# Nanobody edits against a bacterial Roadblock/LAMTOR2 domain-containing protein

Target, a Roadblock/LAMTOR2 domain-containing protein: MTDLNALLKLKGVFAAGTFSDDGKLTGYAGDLTEDAAAMAAAMCAANMHMARMQTDGFTAMSGESGWTPATGFSLAGPKFAVCVMGNTGVFARVGEASFNQIFKAMPAAK

Starting nanobody, numbered sequentially: DVQLVESGGGLVQAGGSLRVSCAASGRTSGVNTMGWFRQAPGKEREFVAAITWGSGTTYYADSVKGRFTISRDSAKNTVYLQMNSLKPEDTAVYYCAASHVVYPGQPLPESDVNYWGQGTQVTVSS

The two are predicted to dock like this:
């Protein structure tokens, strides 16, 4: 079970959540409404499917097995970003967060 | 940076009713669940009830279902626990709890509680 409170302690992270492979919200924490968390869960799960298609394609193109399974993605707007690894995502403030620190911390929160 | 202040505890006869309150203050943005735990003398602290701040979804321990009702006043950042049909077994210190975390369809685990109140004594005499 992901430690959502630990993720909220990361610099710049203001919300975190978990979702099923089919995009159902399984938990959330922080400064996010439940409706927003549910919508984010659906969108992030869908994008993980697209990311898996991309890494499958890169495996086929390169012959390198290191592309699979897909680990995650990030999307950044001008003020906020979402970082997803597996079935866990965080929302962070762009000027305050380090994506490297977030991606290093996300496996440990499991 | 969130303070929880309980009130409304006291002595009541078995079969009676009592309402306890918990007011939250400070940086309450991001508090998504509030609820109550209780600790009887010599026992482990146990979950009683919780309510989610957004949807108002409630959860109750089996021992209190049908007798206790949790509610909230979002304008006052306050939760209430209405305790009816009280039994001597309900005697405990009742602690207000607040958490940043919601698990849809599940109660509030004690390990996810971020903020605790000081507790209010409820005593049910027979």

All structures and outcomes were computed predictions, with no binding measured.

## Variant 1: H100R

H100R was predicted to leave the binder about as potent as the parent, the starting nanobody. Like histidine, arginine at this CDR3 position packed against target L8 and formed a backbone hydrogen bond with target G30. Binder Y103 gained packing on target L4, and binder D112 no longer lay near the like-charged target D3, without a net benefit. The edit was not kept.

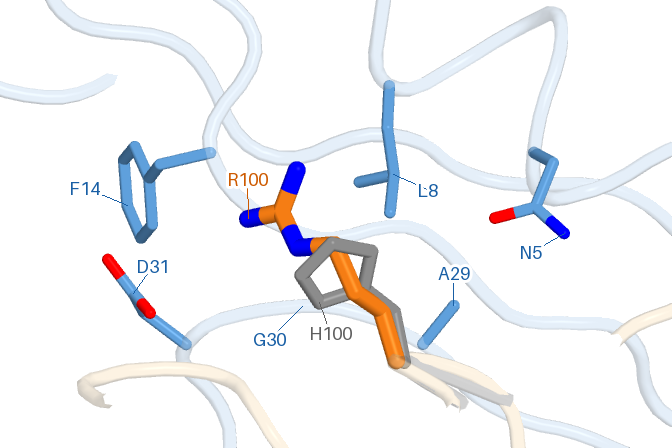
H100R near target L8 and G30, with the old side chain gray, the new one orange and target residues blue. The close-ups each come from a single predicted structure, whose polar contacts are dashed; some don't hold up in repeat predictions, and the text doesn't count them.

## Variant 2: V101L

The V101L variant was modelled as a much weaker binder than the parent. V101, in CDR3, had packed against target L4 and A29, whereas the variant could not be placed confidently. Leucine is also hydrophobic, but its longer reach may have crowded this site.

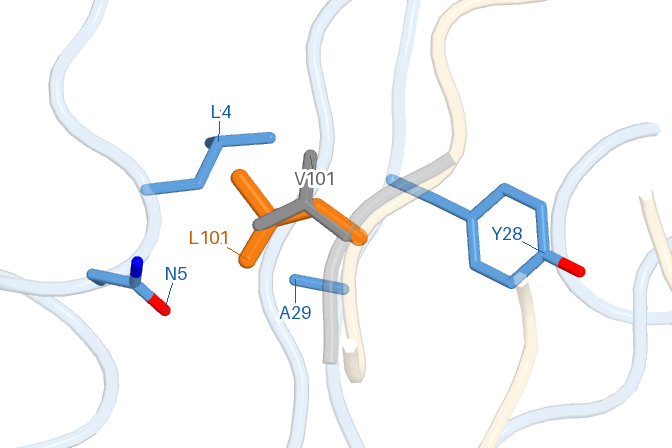
V101L beside target L4, N5, Y28 and A29.

## Variant 3: P104G

The computed outcome of P104G was a greatly destabilized complex. The CDR3 proline had rested on target L25, and no reliable pose emerged with glycine. Removing the ring probably cost nonpolar contact and may also have loosened the loop.

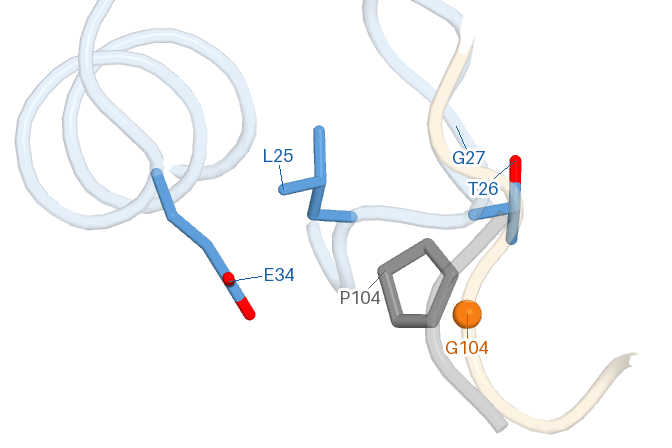
P104G beside target L25, T26 and G27.

## Variant 4: N114D

With N114D, the binder appeared in the prediction to bind far less tightly. N114, in CDR3, had hydrogen-bonded to target N5, but the variant's placement was uncertain. Aspartate cannot donate a side-chain hydrogen bond, and its negative charge may have been unwelcome where binder D112 already approached target D3.

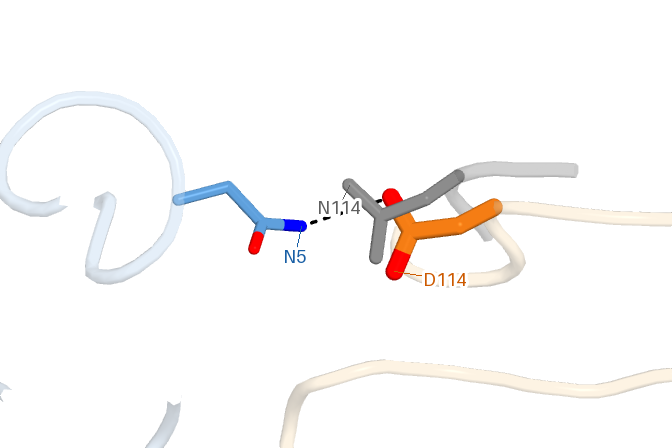
N114D with target N5.

## Variant 5: V102I

The V102I edit severely compromised predicted affinity. V102, in CDR3, had both packed on the target strand residue Y28 and made a backbone hydrogen bond with it. One added methylene left no dependable pose, suggesting that this pairing was sensitive to side-chain shape.

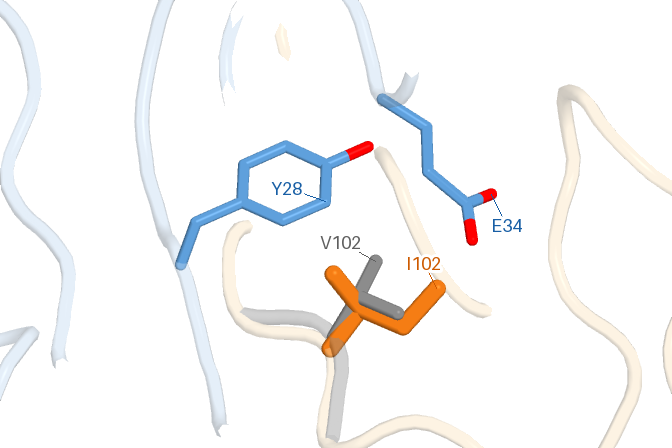
V102I near target Y28 and E34.

## Variant 6: V102F

When the binder took on V102F, the result was a predicted loss of binding. Phenylalanine preserved both the packing and the backbone bond to target Y28, so the contacts did not explain the decline. It fared less badly than the smaller isoleucine, arguing against a simple size limit.

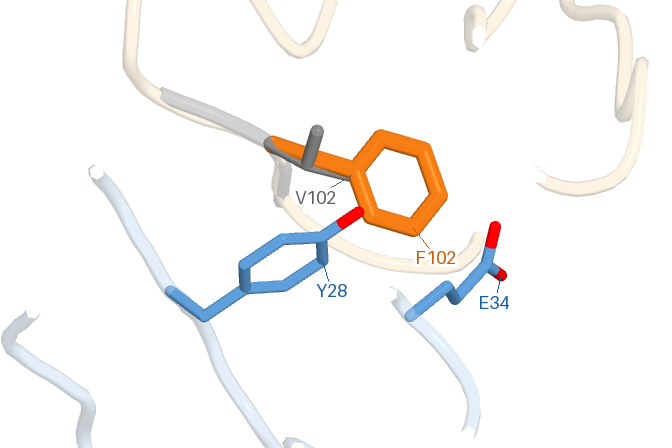
V102F near target Y28 and E34.

## Variant 7: H100F

H100F left the binder's computed potency roughly equal to the parent's. Phenylalanine retained the packing on target L8 and the backbone bond to target G30, which suggested that histidine's polar ring atoms were dispensable in this setting. The parent remained the starting nanobody.

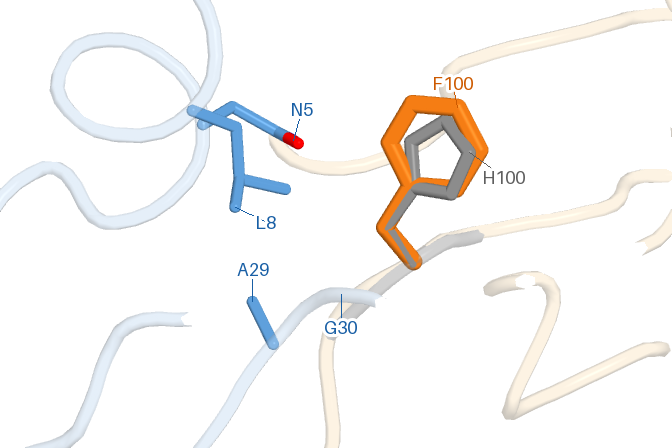
H100F near target L8, A29 and G30.

## Variant 8: V101Y

Set against the parent, V101Y was predicted to be a far weaker binder. Valine's fit against target L4 and A29 gave way to an unresolved binding mode. Together with V101L, this suggested little room for a larger side chain between the target's helix and strand.

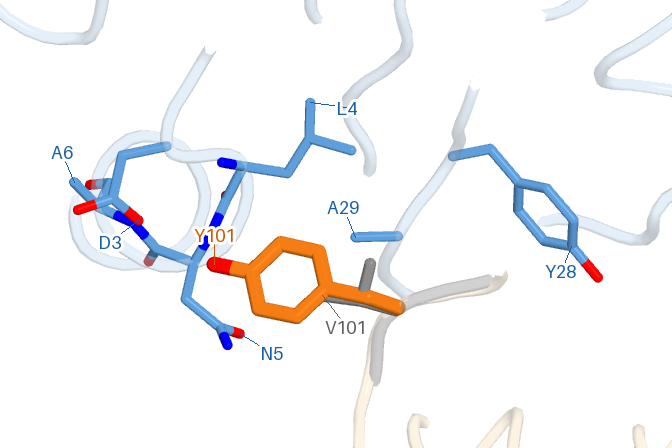
V101Y laid onto the parent's pose, near target L4, N5 and A29.

## Variant 9: P104L

The modelled outcome of P104L was a more stable complex. Where proline had packed only on target L25, leucine packed on both L25 and T26 and formed a backbone hydrogen bond with T26. Unlike proline, leucine has a backbone NH to donate, which may have extended the pairing along the target strand. Glycine has one too, so the hydrophobic side chain probably also mattered.

Binder V101 gained packing on target N5, while binder Y103 lost its packing on target G27. This variant became the parent.

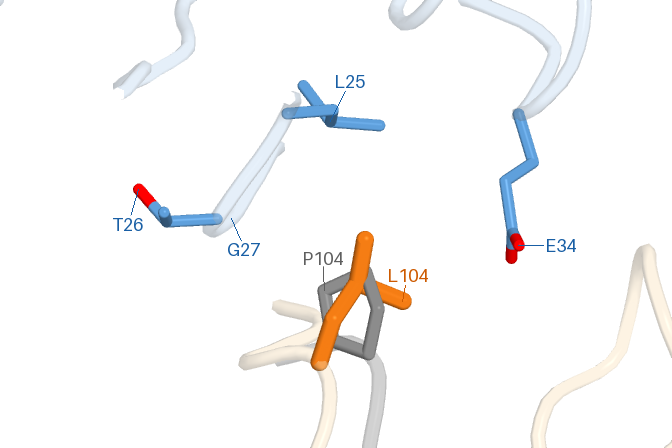
P104L beside target L25, T26 and G27.

## Variant 10: V102L

With V102L, the binder was expected to bind much less tightly than the new parent. Valine's packing and backbone bond to target Y28 were replaced by an uncertain pose. All three larger hydrophobic residues had now fallen short, consistent with valine's compact, strand-favoring shape suiting this position.

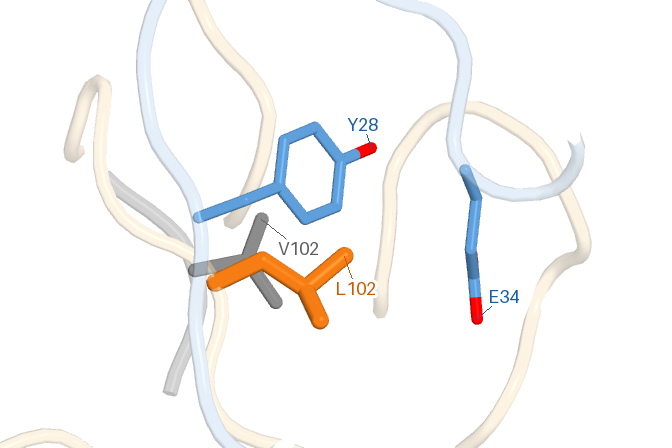
V102L near target Y28 and E34.

## Variant 11: S99N

The S99N edit sharply reduced computed affinity. Serine and asparagine at this CDR3 position both merely grazed target N5, leaving the drop unexplained by contacts. The larger side chain may have disturbed the loop's own conformation.

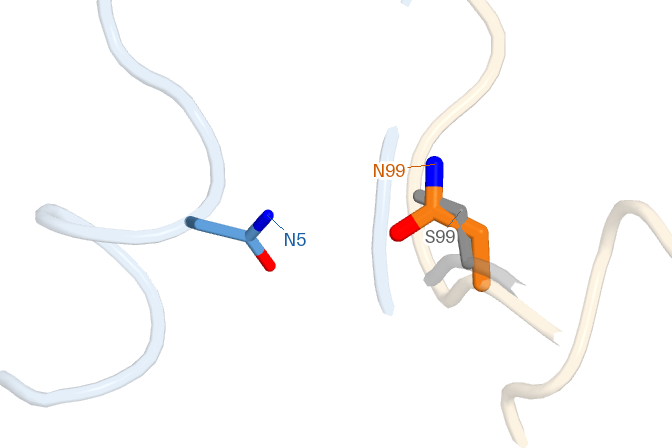
S99N with target N5.

## Variant 12: H100F

Introducing H100F into the parent carrying L104 produced a large predicted loss of binding. The packing on target L8 and backbone bond to target G30 again survived, so the contacts offered no explanation. The same edit had been neutral alongside P104, a warning that tolerance in one background need not transfer to another.

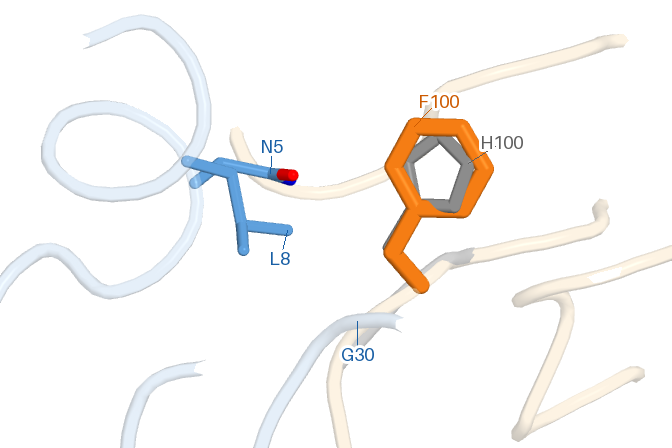
H100F near target N5, L8 and G30.

## Variant 13: N32H

N32H rendered the binder far less potent in the model. Asparagine at this CDR1 position had packed on target Y28 and hydrogen-bonded to the backbone of target G30. Histidine kept both interactions and added packing on target A29, and binder D112 gained a hydrogen bond to target N5. However, binder H100 lost its packing on target L8, so accommodating the ring may have shifted CDR3 unfavorably.

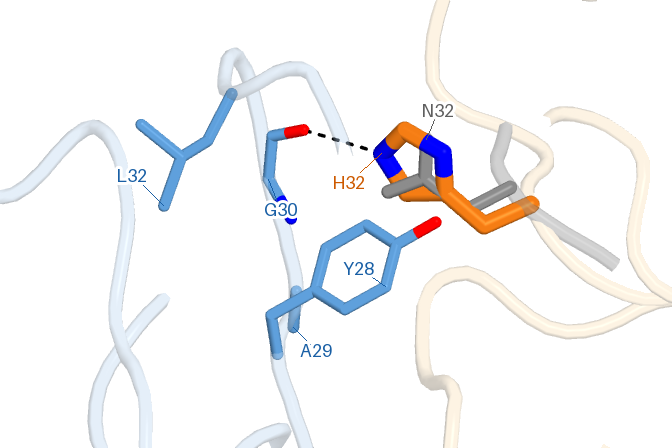
N32H beside target Y28, A29 and G30.

## Variant 14: N32R

The N32R variant was computed to be a much weaker binder than the parent. No confident arrangement replaced asparagine's contacts with target Y28 and G30. As with histidine, the larger side chain may have fitted poorly where a short amide could reach the target backbone.

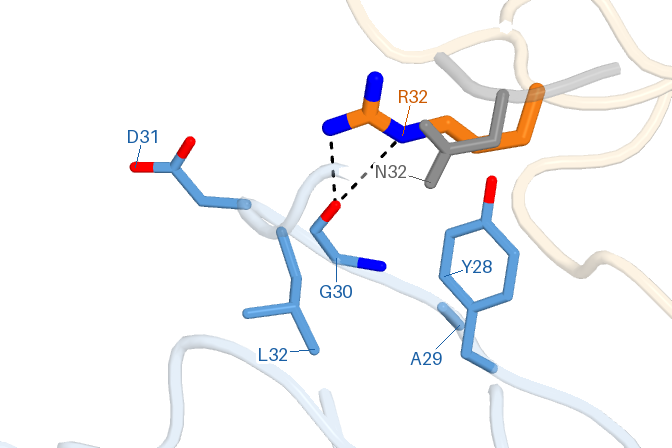
N32R beside target Y28, G30 and D31.

## Variant 15: L104F

The predicted outcome of L104F was a strongly destabilized complex. Phenylalanine kept leucine's packing on target L25 and T26 and its backbone bond to T26, and also reached target G27, Y28 and E34. Binder S55 gained a backbone hydrogen bond to target E34, and binder D112 a hydrogen bond to target N5. These additions did not account for the result, although the rigid ring may have made them at the cost of strain.

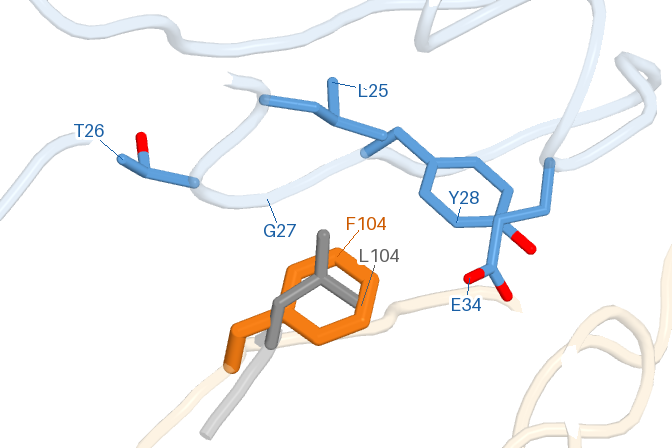
L104F beside target L25, T26, Y28 and E34.

## Variant 16: S99Q

With S99Q, modelled binding was far less tight. Serine had brushed target N5, while glutamine made no consistent target contact. Losing so marginal a contact hardly explained the effect, but both amide replacements were consistent with the loop needing a small residue here.

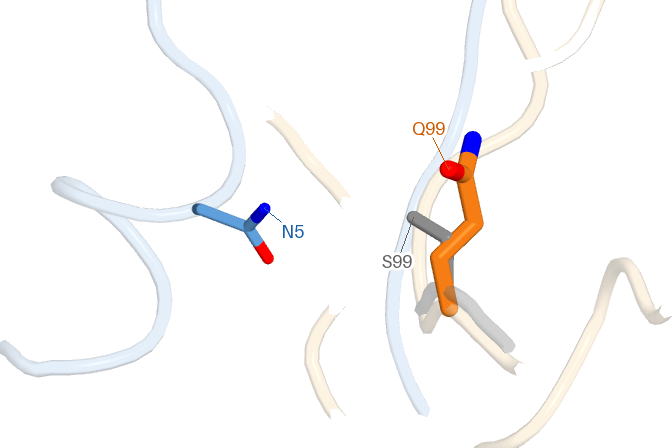
S99Q with target N5.

## Variant 17: G30P

The G30P edit left predicted affinity about the same. The binder's CDR1 glycine had only skimmed target G30 and D31, whereas proline packed on target G30. This peripheral position apparently tolerated a more rigid residue without benefiting from it, and the parent was retained.

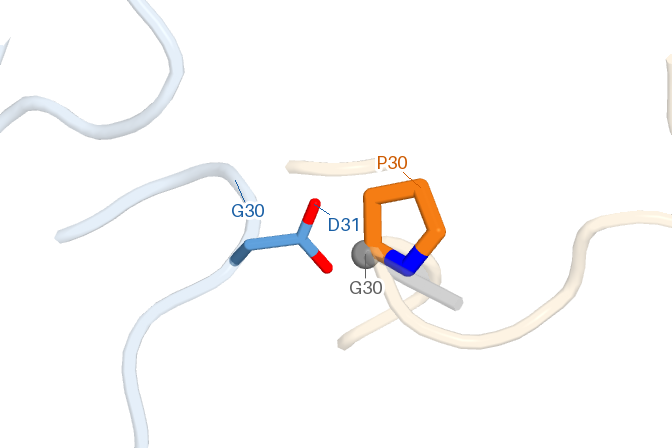
Binder G30P near target G30 and D31.

## Variant 18: Y103R

When the binder took on Y103R, the result was a large predicted improvement in binding. In the parent, this CDR3 tyrosine had only lightly touched target T2, L4, T26 and G27. Arginine packed on target M1 and L4 and hydrogen-bonded to the backbone of T2. Its flexible aliphatic stem and hydrogen-bond donors probably suited the target's N-terminus better than an aromatic ring.

Binder V101 lost its packing on target N5, and binder D112 no longer sat near target D3, which may have eased charge repulsion. The edit was kept.

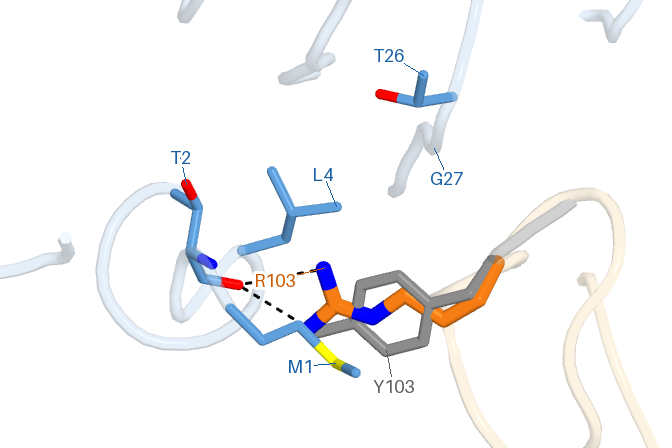
Y103R beside target M1, T2 and L4.

## Final design

The best design combined P104L and Y103R. It had a confidently modelled interface and was predicted to bind far better than the starting nanobody.

Final sequence: DVQLVESGGGLVQAGGSLRVSCAASGRTSGVNTMGWFRQAPGKEREFVAAITWGSGTTYYADSVKGRFTISRDSAKNTVYLQMNSLKPEDTAVYYCAASHVVRLGQPLPESDVNYWGQGTQVTVSS

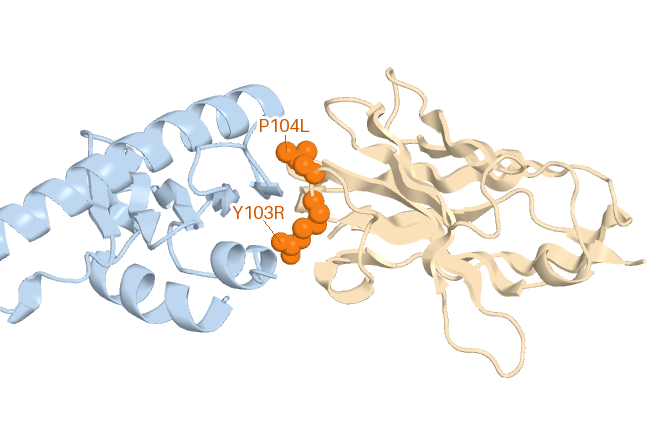
The final complex, with the target pale blue, the binder pale orange and side chains differing from the start as orange spheres.

## What this target wants from a binder

The predictions favored a CDR3 running along the target's exposed strand and adjoining loop, with backbone hydrogen bonds from binder H100, V102 and L104 to target G30, Y28 and T26, respectively. They favored compact valines at binder positions 101, against target L4 and A29, and 102, against target Y28. Position 104 did best with leucine, which offered both a backbone NH and aliphatic packing on target L25 and T26. Position 103 did better with arginine, which reached the target's N-terminus.

Around this core, the models preferred short, neutral amides at binder N32 and N114, bonding to target G30 and N5, and a small serine at 99. Histidine was the safest choice at 100, packing on target L8, while binder position 30 accepted glycine or proline.

The predictions disfavored larger side chains at binder positions 32, 99, 101 and 102, glycine or phenylalanine at 104, aspartate at 114, and phenylalanine at 100 alongside L104. Additional contacts alone were an unreliable guide to predicted binding.